# Antibody substitutions against a Pseudomonas colicin D immunity domain

The target was a colicin D immunity protein domain-containing protein from Pseudomonas.

Target sequence, possibly a single domain: MSMEMIDIAKKLLASSIDGKTFSEEFFKTWRSERDSGVLAQDDASLGRCLSLMFGLADSFTEGKKERPGELTEGELKIALSDLLKEYKYI

Starting antibody Fv, numbered sequentially along each chain: VH: QITLKESGPTLVKPTQTLTLTCTFSGFSHSIRYLDASWIRQPPGKALEWLASIWVLNIKDYNPSLKSRLTVTKDTSKNQVVLTMTNMDPVDTATYYCARLDHAYMDYWGQGTLVTVSS VL: DIQMTQSPSSLSTSVGDRVTITCRASQDVSKYLAWYQQKPGKAPKLLIYDASSLQSGVASRFSGSGSGTDFTFTISSLQPEDVATYFCQQYRYVPFTFGQGTKLEIK

Structure prediction before any mutation:
């Protein structure tokens, strides 16, 4: 069980990293944990939360929205905050 | 690896309301932040986009049909639902649901033919 | 609304031939254009997204190019299983709009 991606989101919420850095670190960590088998070992609750975080991160854009369905950094932070509170990580 | 399947009536009468359900399956994870669309194709004609439901439940509708369409998501059932009011014979088409990946449609359901006739 | 115009409307050619289909958008859609294959009685299948990116599991004989308003779809060497209708779709702006399709046949 790895809390690394949760910690990356907490850094974004604390404004210690920006949305661009969050996106880069989140997907890098996701690929690393997928390829090493760590992601498959997460318990059901963490696995659901990380999967939902993937959807939010995947919708993020750092500039002006160029197509439907994109999230700004502000929208991403609100949604991540709500999600982490729901799952009791904050 | 997500699988999509449309379900609902195949025959409706003019003026009735059509309700179609797209059921997502393939994993244990929620469709809460998954983007989806409804598209139709009249026999022998071009595809027509109807509606999309986005992350955070933002919705877009084809402006020519907006007053007749409602799209909703039921994450507890892994379903996206389309409602279309006041059906007319010109609405006879195959109706598809599709998953969106960055707004393009990477997976489609098999489609369901809906015939509108007296 | 952005109109998508495909050319030609139909095409009949031989196995092994190079096939080229064009799509023109009435307004700039940047790279946000997809190409789909649809066989009779089947759902569309995504081949190309973002104008030129090949979808996973799609044969390398399919390719796309272009940006803005003018887009090209190519089959480098036509195979018998490629008999289908092909169409483009822009996804930069709602309403999403599709080309009328190009029916591809083998003579």
């Amino acid at each position: 069980m790895s809390m690394e991606m949760i910690d990356i989101a907490k850094k974004l919420l604390a404004s210690s990293i920006d949305g661009k850095t969050f996106s880069e670190e989140f997907f890098k960590t996701w690929r690393s944990e997928r390829d090493s088998g760590v992601l498959a070992q997460d318990d059901a609750s963490l696995g659901r939360c990380l999967s939902l975080m993937f959807g939010l991160a995947d919708s993020f854009t750092e500039g002006k929205k160029e197509r439907p369905g994109e999230l700004t950094e502000g929208e991403l932070k609100i949604a991540l905050s709500d999600l982490l509170k729901e799952y009791k990580y904050i | 690896q997500i699988t999509l399947k449309e379900s609902g009536p195949t025959l409706v009468k003019p003026t009735q309301t059509l309700t179609l359900t797209c059921t997502f399956s393939g994993f244990s994870h929620s469709i809460r932040y998954l983007d989806a669309s409804w598209i139709r194709q009249p026999p022998g004609k071009a595809l027509e986009w109807l509606a999309s439901i986005w992350v955070l439940n933002i919705k877009d509708y084809n402006p020519s049909l907006k007053s007749r369409l409602t799209v909703t998501k039921d994450t507890s059932k892994n379903q996206v639902v389309l409602t279309m009011t006041n059906m007319d014979p010109v609405d006879t088409a195959t109706y598809y649901c599709a998953r969106l990946d960055h707004a393009y449609m990477d997976y489609w359901g098999q489609g369901t033919l809906v015939t509108v006739s007296s | 609304d952005i109109q998508m115009t495909q050319s030609p409307s139909s095409l009949s050619t031989s196995v092994g031939d190079r096939v080229t289909i064009t799509c023109r958008a009435s307004q700039d859609v940047s790279k946000y254009l997809a190409w789909y294959q649809q066989k009779p009685g089947k759902a569309p299948k995504l081949l190309i997204y973002d104008a030129s990116s090949l979808q996973s599991g799609v044969a390398s004989r399919f390719s796309g190019s272009g940006s803005g308003t003018d887009f090209t779809f190519t089959i480098s060497s036509l195979q018998p299983e490629d008999v289908a209708t092909y169409f483009c779709q822009q996804y930069r702006y709602v309403p999403f709009t599709f080309g009328q399709g190009t029916k591809l046949e083998i003579k």

All structures and binding outcomes here were computed predictions, not experimental measurements.

## 1. Light V94->S

Light V94, in CDR-L3, rested against target P68. With serine, predicted binding was much weaker. The mutant could not be placed reliably on the target, so its contacts were uncertain, but a small polar group probably made a poor partner for the proline ring.

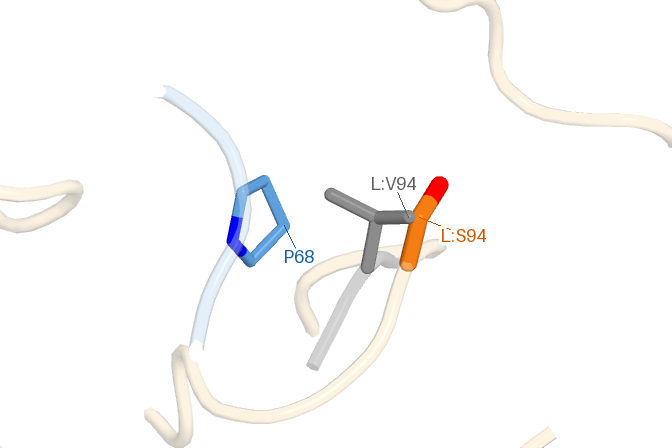
Light V94->S near target P68, with the old side chain gray, the new one orange and the target blue. The close-ups each come from a single predicted structure, whose polar contacts are dashed; the text counts only contacts that most of the models share.

## 2. Heavy L56->I

Heavy L56, in CDR-H2, touched target L71 and A79. Isoleucine brought a predicted gain and was carried forward. It kept A79 and exchanged L71 for target E75, while heavy Y33 gained a hydrogen bond to target E86. Branching nearer the backbone may have fitted this helical surface better.

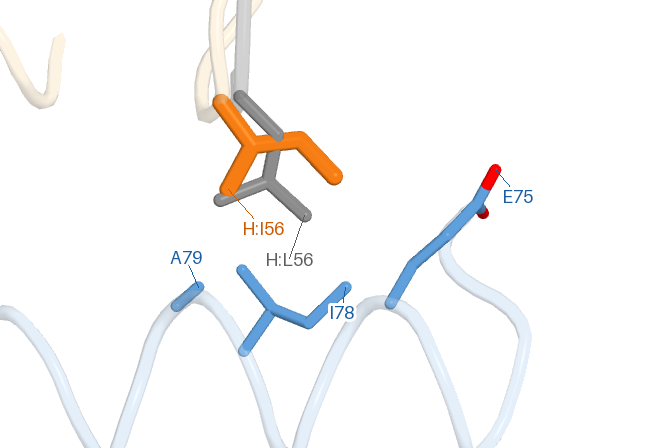
Heavy L56->I beside target E75, I78 and A79, with the old binder laid onto the new pose.

## 3. Heavy S28->D/light R92->E

Heavy S28, in CDR-H1, grazed target R48, and light R92, in CDR-L3, grazed target E66, R67 and P68. Predicted binding was essentially unchanged, and neither substitution was kept. The aspartate lay against R48 and the glutamate formed a salt bridge with R67, but light Y32 lost its hydrogen bond to E66, perhaps cancelling any benefit.

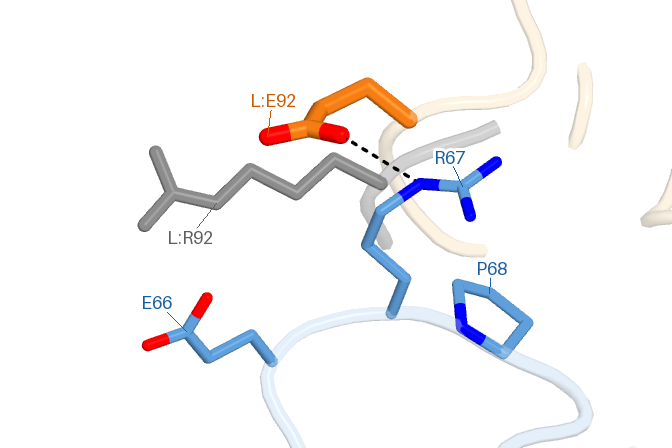
Light R92->E beside target E66, R67 and P68.

## 4. Heavy H29->F/heavy H102->K

Heavy H29, in CDR-H1, contacted target R48 and L52. Heavy H102, in CDR-H3, hydrogen-bonded to target D58 and touched R67. Predicted binding was stronger, making this mutant the best design so far.

Phenylalanine kept the same partners, lysine formed a salt bridge with D58, and heavy Y33 gained a hydrogen bond to the backbone of target D82. Both a less polar ring beside leucine and a full positive charge beside aspartate could have helped, but their shares were not separated.

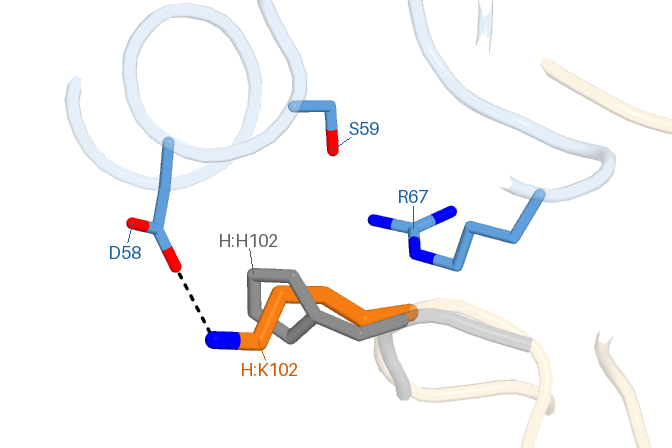
Heavy H102->K with target D58, S59 and R67.

## 5. Light S30->N

Light S30, in CDR-L1, had no consistent contact with the target. Asparagine left predicted binding about the same and was not retained. It found no steady partner either, which probably explained the tolerance.

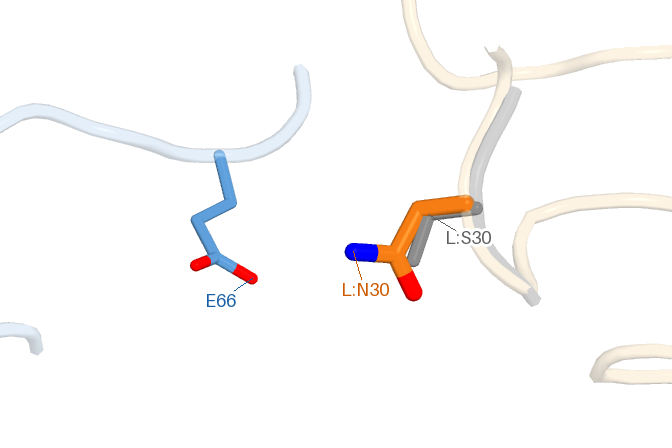
Light S30->N shown with target E66.

## 6. Heavy D60->F

Heavy D60, in CDR-H2, only brushed target P68. The substitution caused a large predicted loss. Phenylalanine did settle against the proline, so the contacts alone did not explain the result.

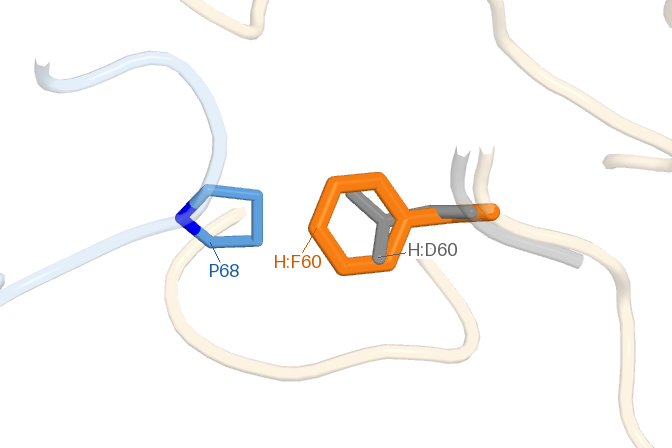
Heavy D60->F near target P68.

## 7. Light F96->Y

Light F96, in CDR-L3, lay against target P68. Predicted binding became much weaker with tyrosine. The ring still met P68, but heavy K102 lost its packing against target D58. The added hydroxyl may have been hard to accommodate in a nonpolar contact.

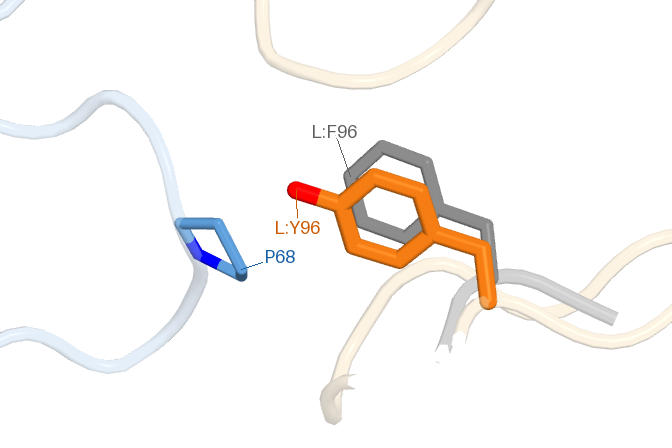
Light F96->Y beside target P68.

## 8. Heavy K102->E/light V94->R

Heavy K102 formed a salt bridge with target D58 and touched R67, while light V94 met target P68. A large predicted loss followed. Glutamate paired with R67 but put negative charge near D58, and arginine remained against P68. Charge repulsion, a bulky charged group beside the proline, or both could have been responsible.

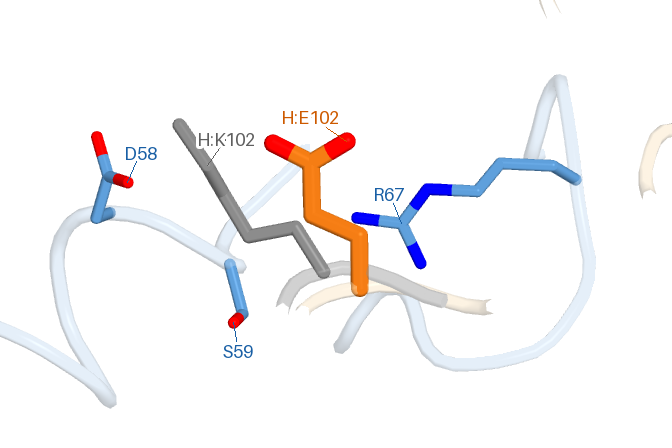
Heavy K102->E with target D58, S59 and R67.

## 9. Heavy K102->T

Here heavy K102, the partner of target D58 and R67, was replaced alone. Predicted binding was weaker, so lysine stayed. Threonine touched R67 but no longer engaged D58, suggesting that lysine's reach and charge were useful.

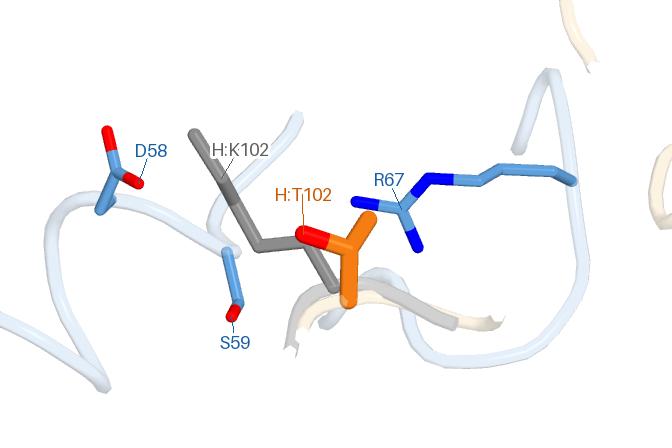
Heavy K102->T with target D58, S59 and R67.

## 10. Heavy Y33->K/light Y91->H

Heavy Y33, in CDR-H1, lay against target L52 and L83 and hydrogen-bonded to E86 and the backbone of D82 and L83. Light Y91, in CDR-L3, skimmed target R67 and P68. The mutant showed much weaker predicted binding.

The pose shifted, with lysine meeting target G55 and pairing with D58, while histidine remained peripheral. Heavy F29, I56 and I58 lost helix contacts, and heavy D101 approached the like-charged D58. Removing the aromatic anchor at heavy position 33 was a plausible cause, though it was not tested alone.

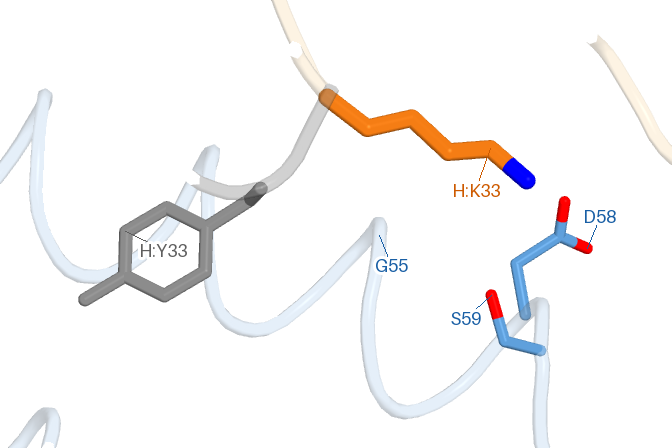
Heavy Y33->K near target G55, D58 and S59, with the old binder laid onto the new pose.

## 11. Heavy S30->Y/heavy V55->W

Heavy S30, in CDR-H1, scarcely reached target E86, and heavy V55, in CDR-H2, touched target L56 and L71. The pair produced a large predicted loss. Tyrosine stayed marginal, while tryptophan met target L52, L56 and L83. Heavy R32 gained a salt bridge with target D82, but heavy Y33 lost hydrogen bonds to D82 and E86. The tryptophan may have intruded on the surface Y33 used.

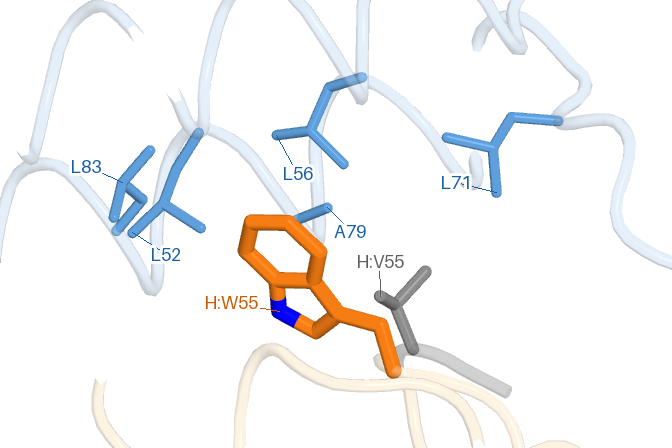
Heavy V55->W among target L52, L56, L71, A79 and L83.

## 12. Heavy S30->R/light Y32->R

Heavy S30 grazed target E86. Light Y32, in CDR-L1, rested on target E66 and R67 and hydrogen-bonded to E66. With both arginines, predicted binding was far weaker. Heavy R30 found no steady partner, and light R32 formed a salt bridge with E66 but lost the ring's packing. The charge pair may have been a poor replacement for that broad contact, although either substitution could have contributed.

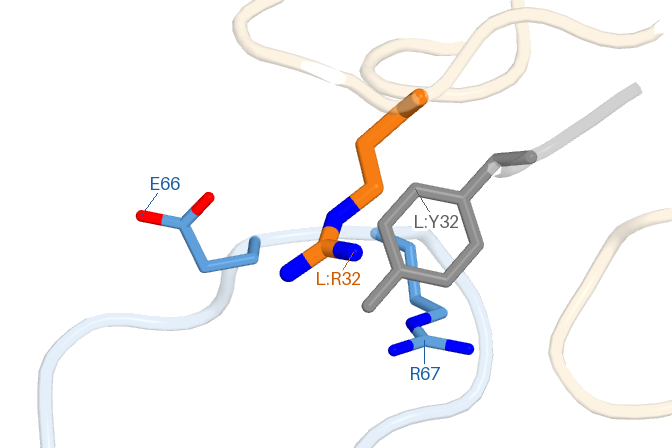
Light Y32->R beside target E66 and R67.

## 13. Heavy A103->K

Heavy A103, in CDR-H3, made glancing contact with target R67 and P68. The outcome was a predicted loss. The new lysine lay against R67, while heavy K102 lost its own contact there. Crowding or extra positive charge beside the arginine may have been the cause.

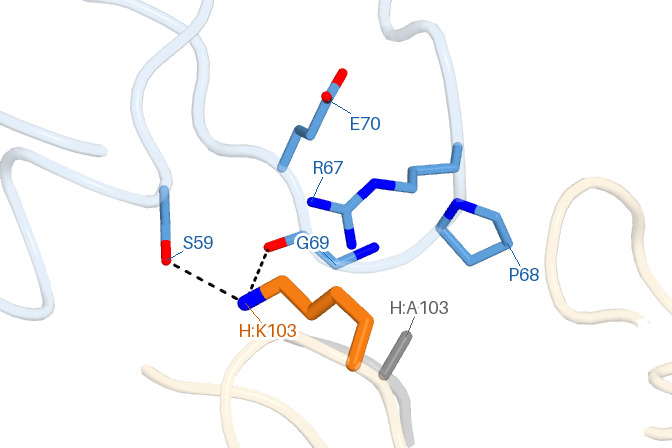
Heavy A103->K near target S59, R67, P68, G69 and E70.

## 14. Heavy S28->Q/light Y32->N

Heavy S28 brushed target R48, while light Y32 held target E66 and R67. Predicted binding fell sharply. Glutamine stayed peripheral, asparagine hardly reached the target loop, and heavy K102 lost packing against target D58. As in mutant 12, the missing tyrosine ring was a likely but unisolated cause.

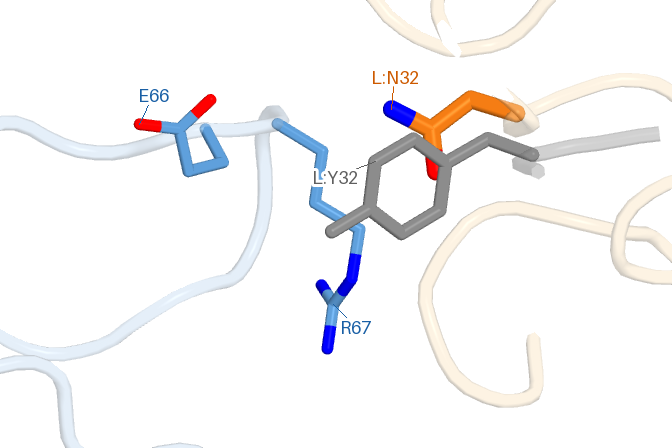
Light Y32->N beside target E66 and R67.

## 15. Heavy S28->F/heavy Y33->W

Heavy S28 grazed target R48, and heavy Y33 engaged target L52, D82, L83 and E86. Predicted binding was stronger, and both substitutions entered the best design so far.

Heavy F28 hydrogen-bonded to R48 through its backbone. Tryptophan spread across target L52, L56, A79, D82 and L83 while keeping a hydrogen bond to E86, and heavy R32 paired with D82. The indole probably suited this site by combining a wider nonpolar face with a hydrogen-bond donor, though neither substitution could be credited alone.

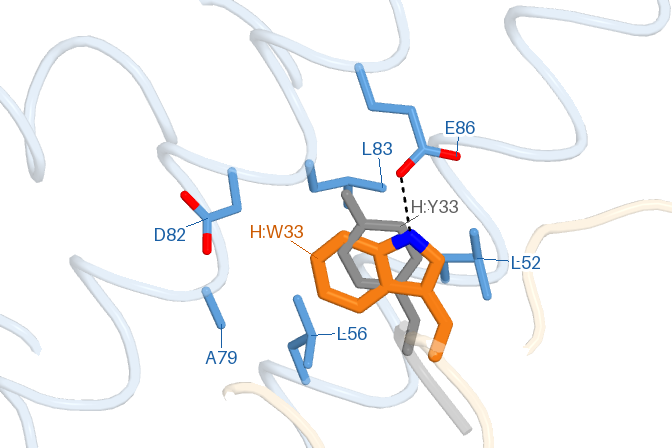
Heavy Y33->W among target L52, L56, A79, D82, L83 and E86.

## 16. Heavy F29->L

Heavy F29 rested on target L52. Leucine gave a large predicted loss and was not kept. The pose shifted, leaving it only brushing target G47 and S51. Heavy F28, R32 and W33 lost their respective contacts with target R48, D82 and L52. Since histidine and phenylalanine had both reached L52, a flat ring may have helped seat CDR-H1.

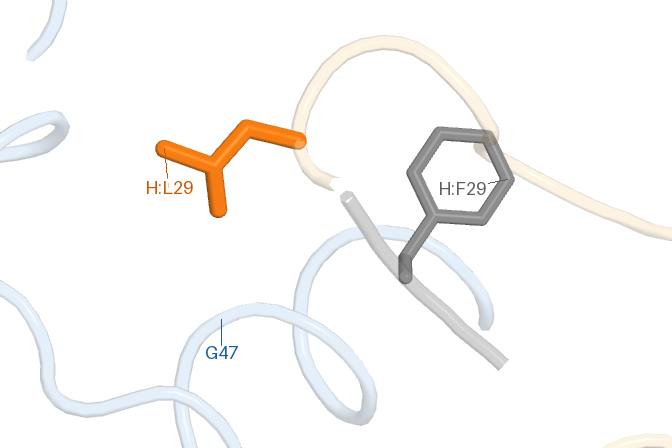
Heavy F29->L near target G47, with the old binder laid onto the new pose.

## The final design and what the predictions favored

Mutant 15 was the best overall, with much stronger predicted binding than the start and a confidently modelled interface. Its heavy chain carried S28->F/H29->F/Y33->W/L56->I/H102->K, and its light chain was unchanged.

Final sequence: VH: QITLKESGPTLVKPTQTLTLTCTFSGFFFSIRWLDASWIRQPPGKALEWLASIWVINIKDYNPSLKSRLTVTKDTSKNQVVLTMTNMDPVDTATYYCARLDKAYMDYWGQGTLVTVSS VL: DIQMTQSPSSLSTSVGDRVTITCRASQDVSKYLAWYQQKPGKAPKLLIYDASSLQSGVASRFSGSGSGTDFTFTISSLQPEDVATYFCQQYRYVPFTFGQGTKLEIK

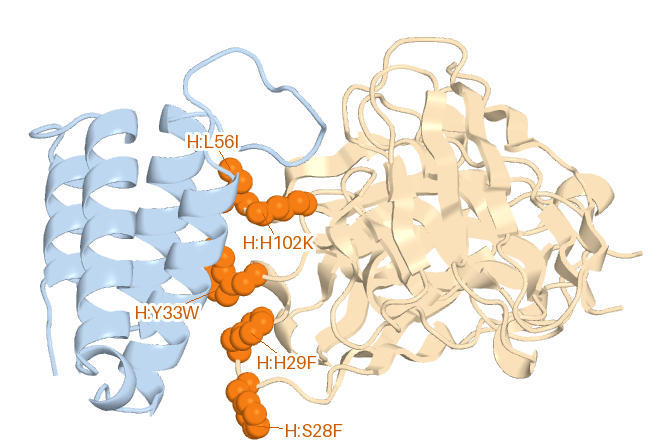
The whole final complex, with the target pale blue, the binder pale orange and side chains differing from the start as orange spheres.

Against the target helices around L52, L56, A79 and L83, the predictions favored closely fitted nonpolar side chains: an aromatic ring at heavy 29, a broad ring able to donate a hydrogen bond at heavy 33, and compact branched residues at heavy 55 and 56. Heavy F28 and R32 added a backbone hydrogen bond and a salt bridge nearby. Opposite target D58, the preferred residue at heavy 102 was long and positive. The target loop from E66 to G69 was best served by the original light Y32, V94 and F96, alongside heavy W54, which was never varied.

The predictions argued against polar replacements at light 94 and 96, added bulk at heavy 55, 60 and 103, negative charge beside target D58, and removal of the contacting rings, although several of these lessons rested on paired substitutions. A new salt bridge brought no predicted gain in mutants that gave up established packing or hydrogen bonds without replacing them with broader contact.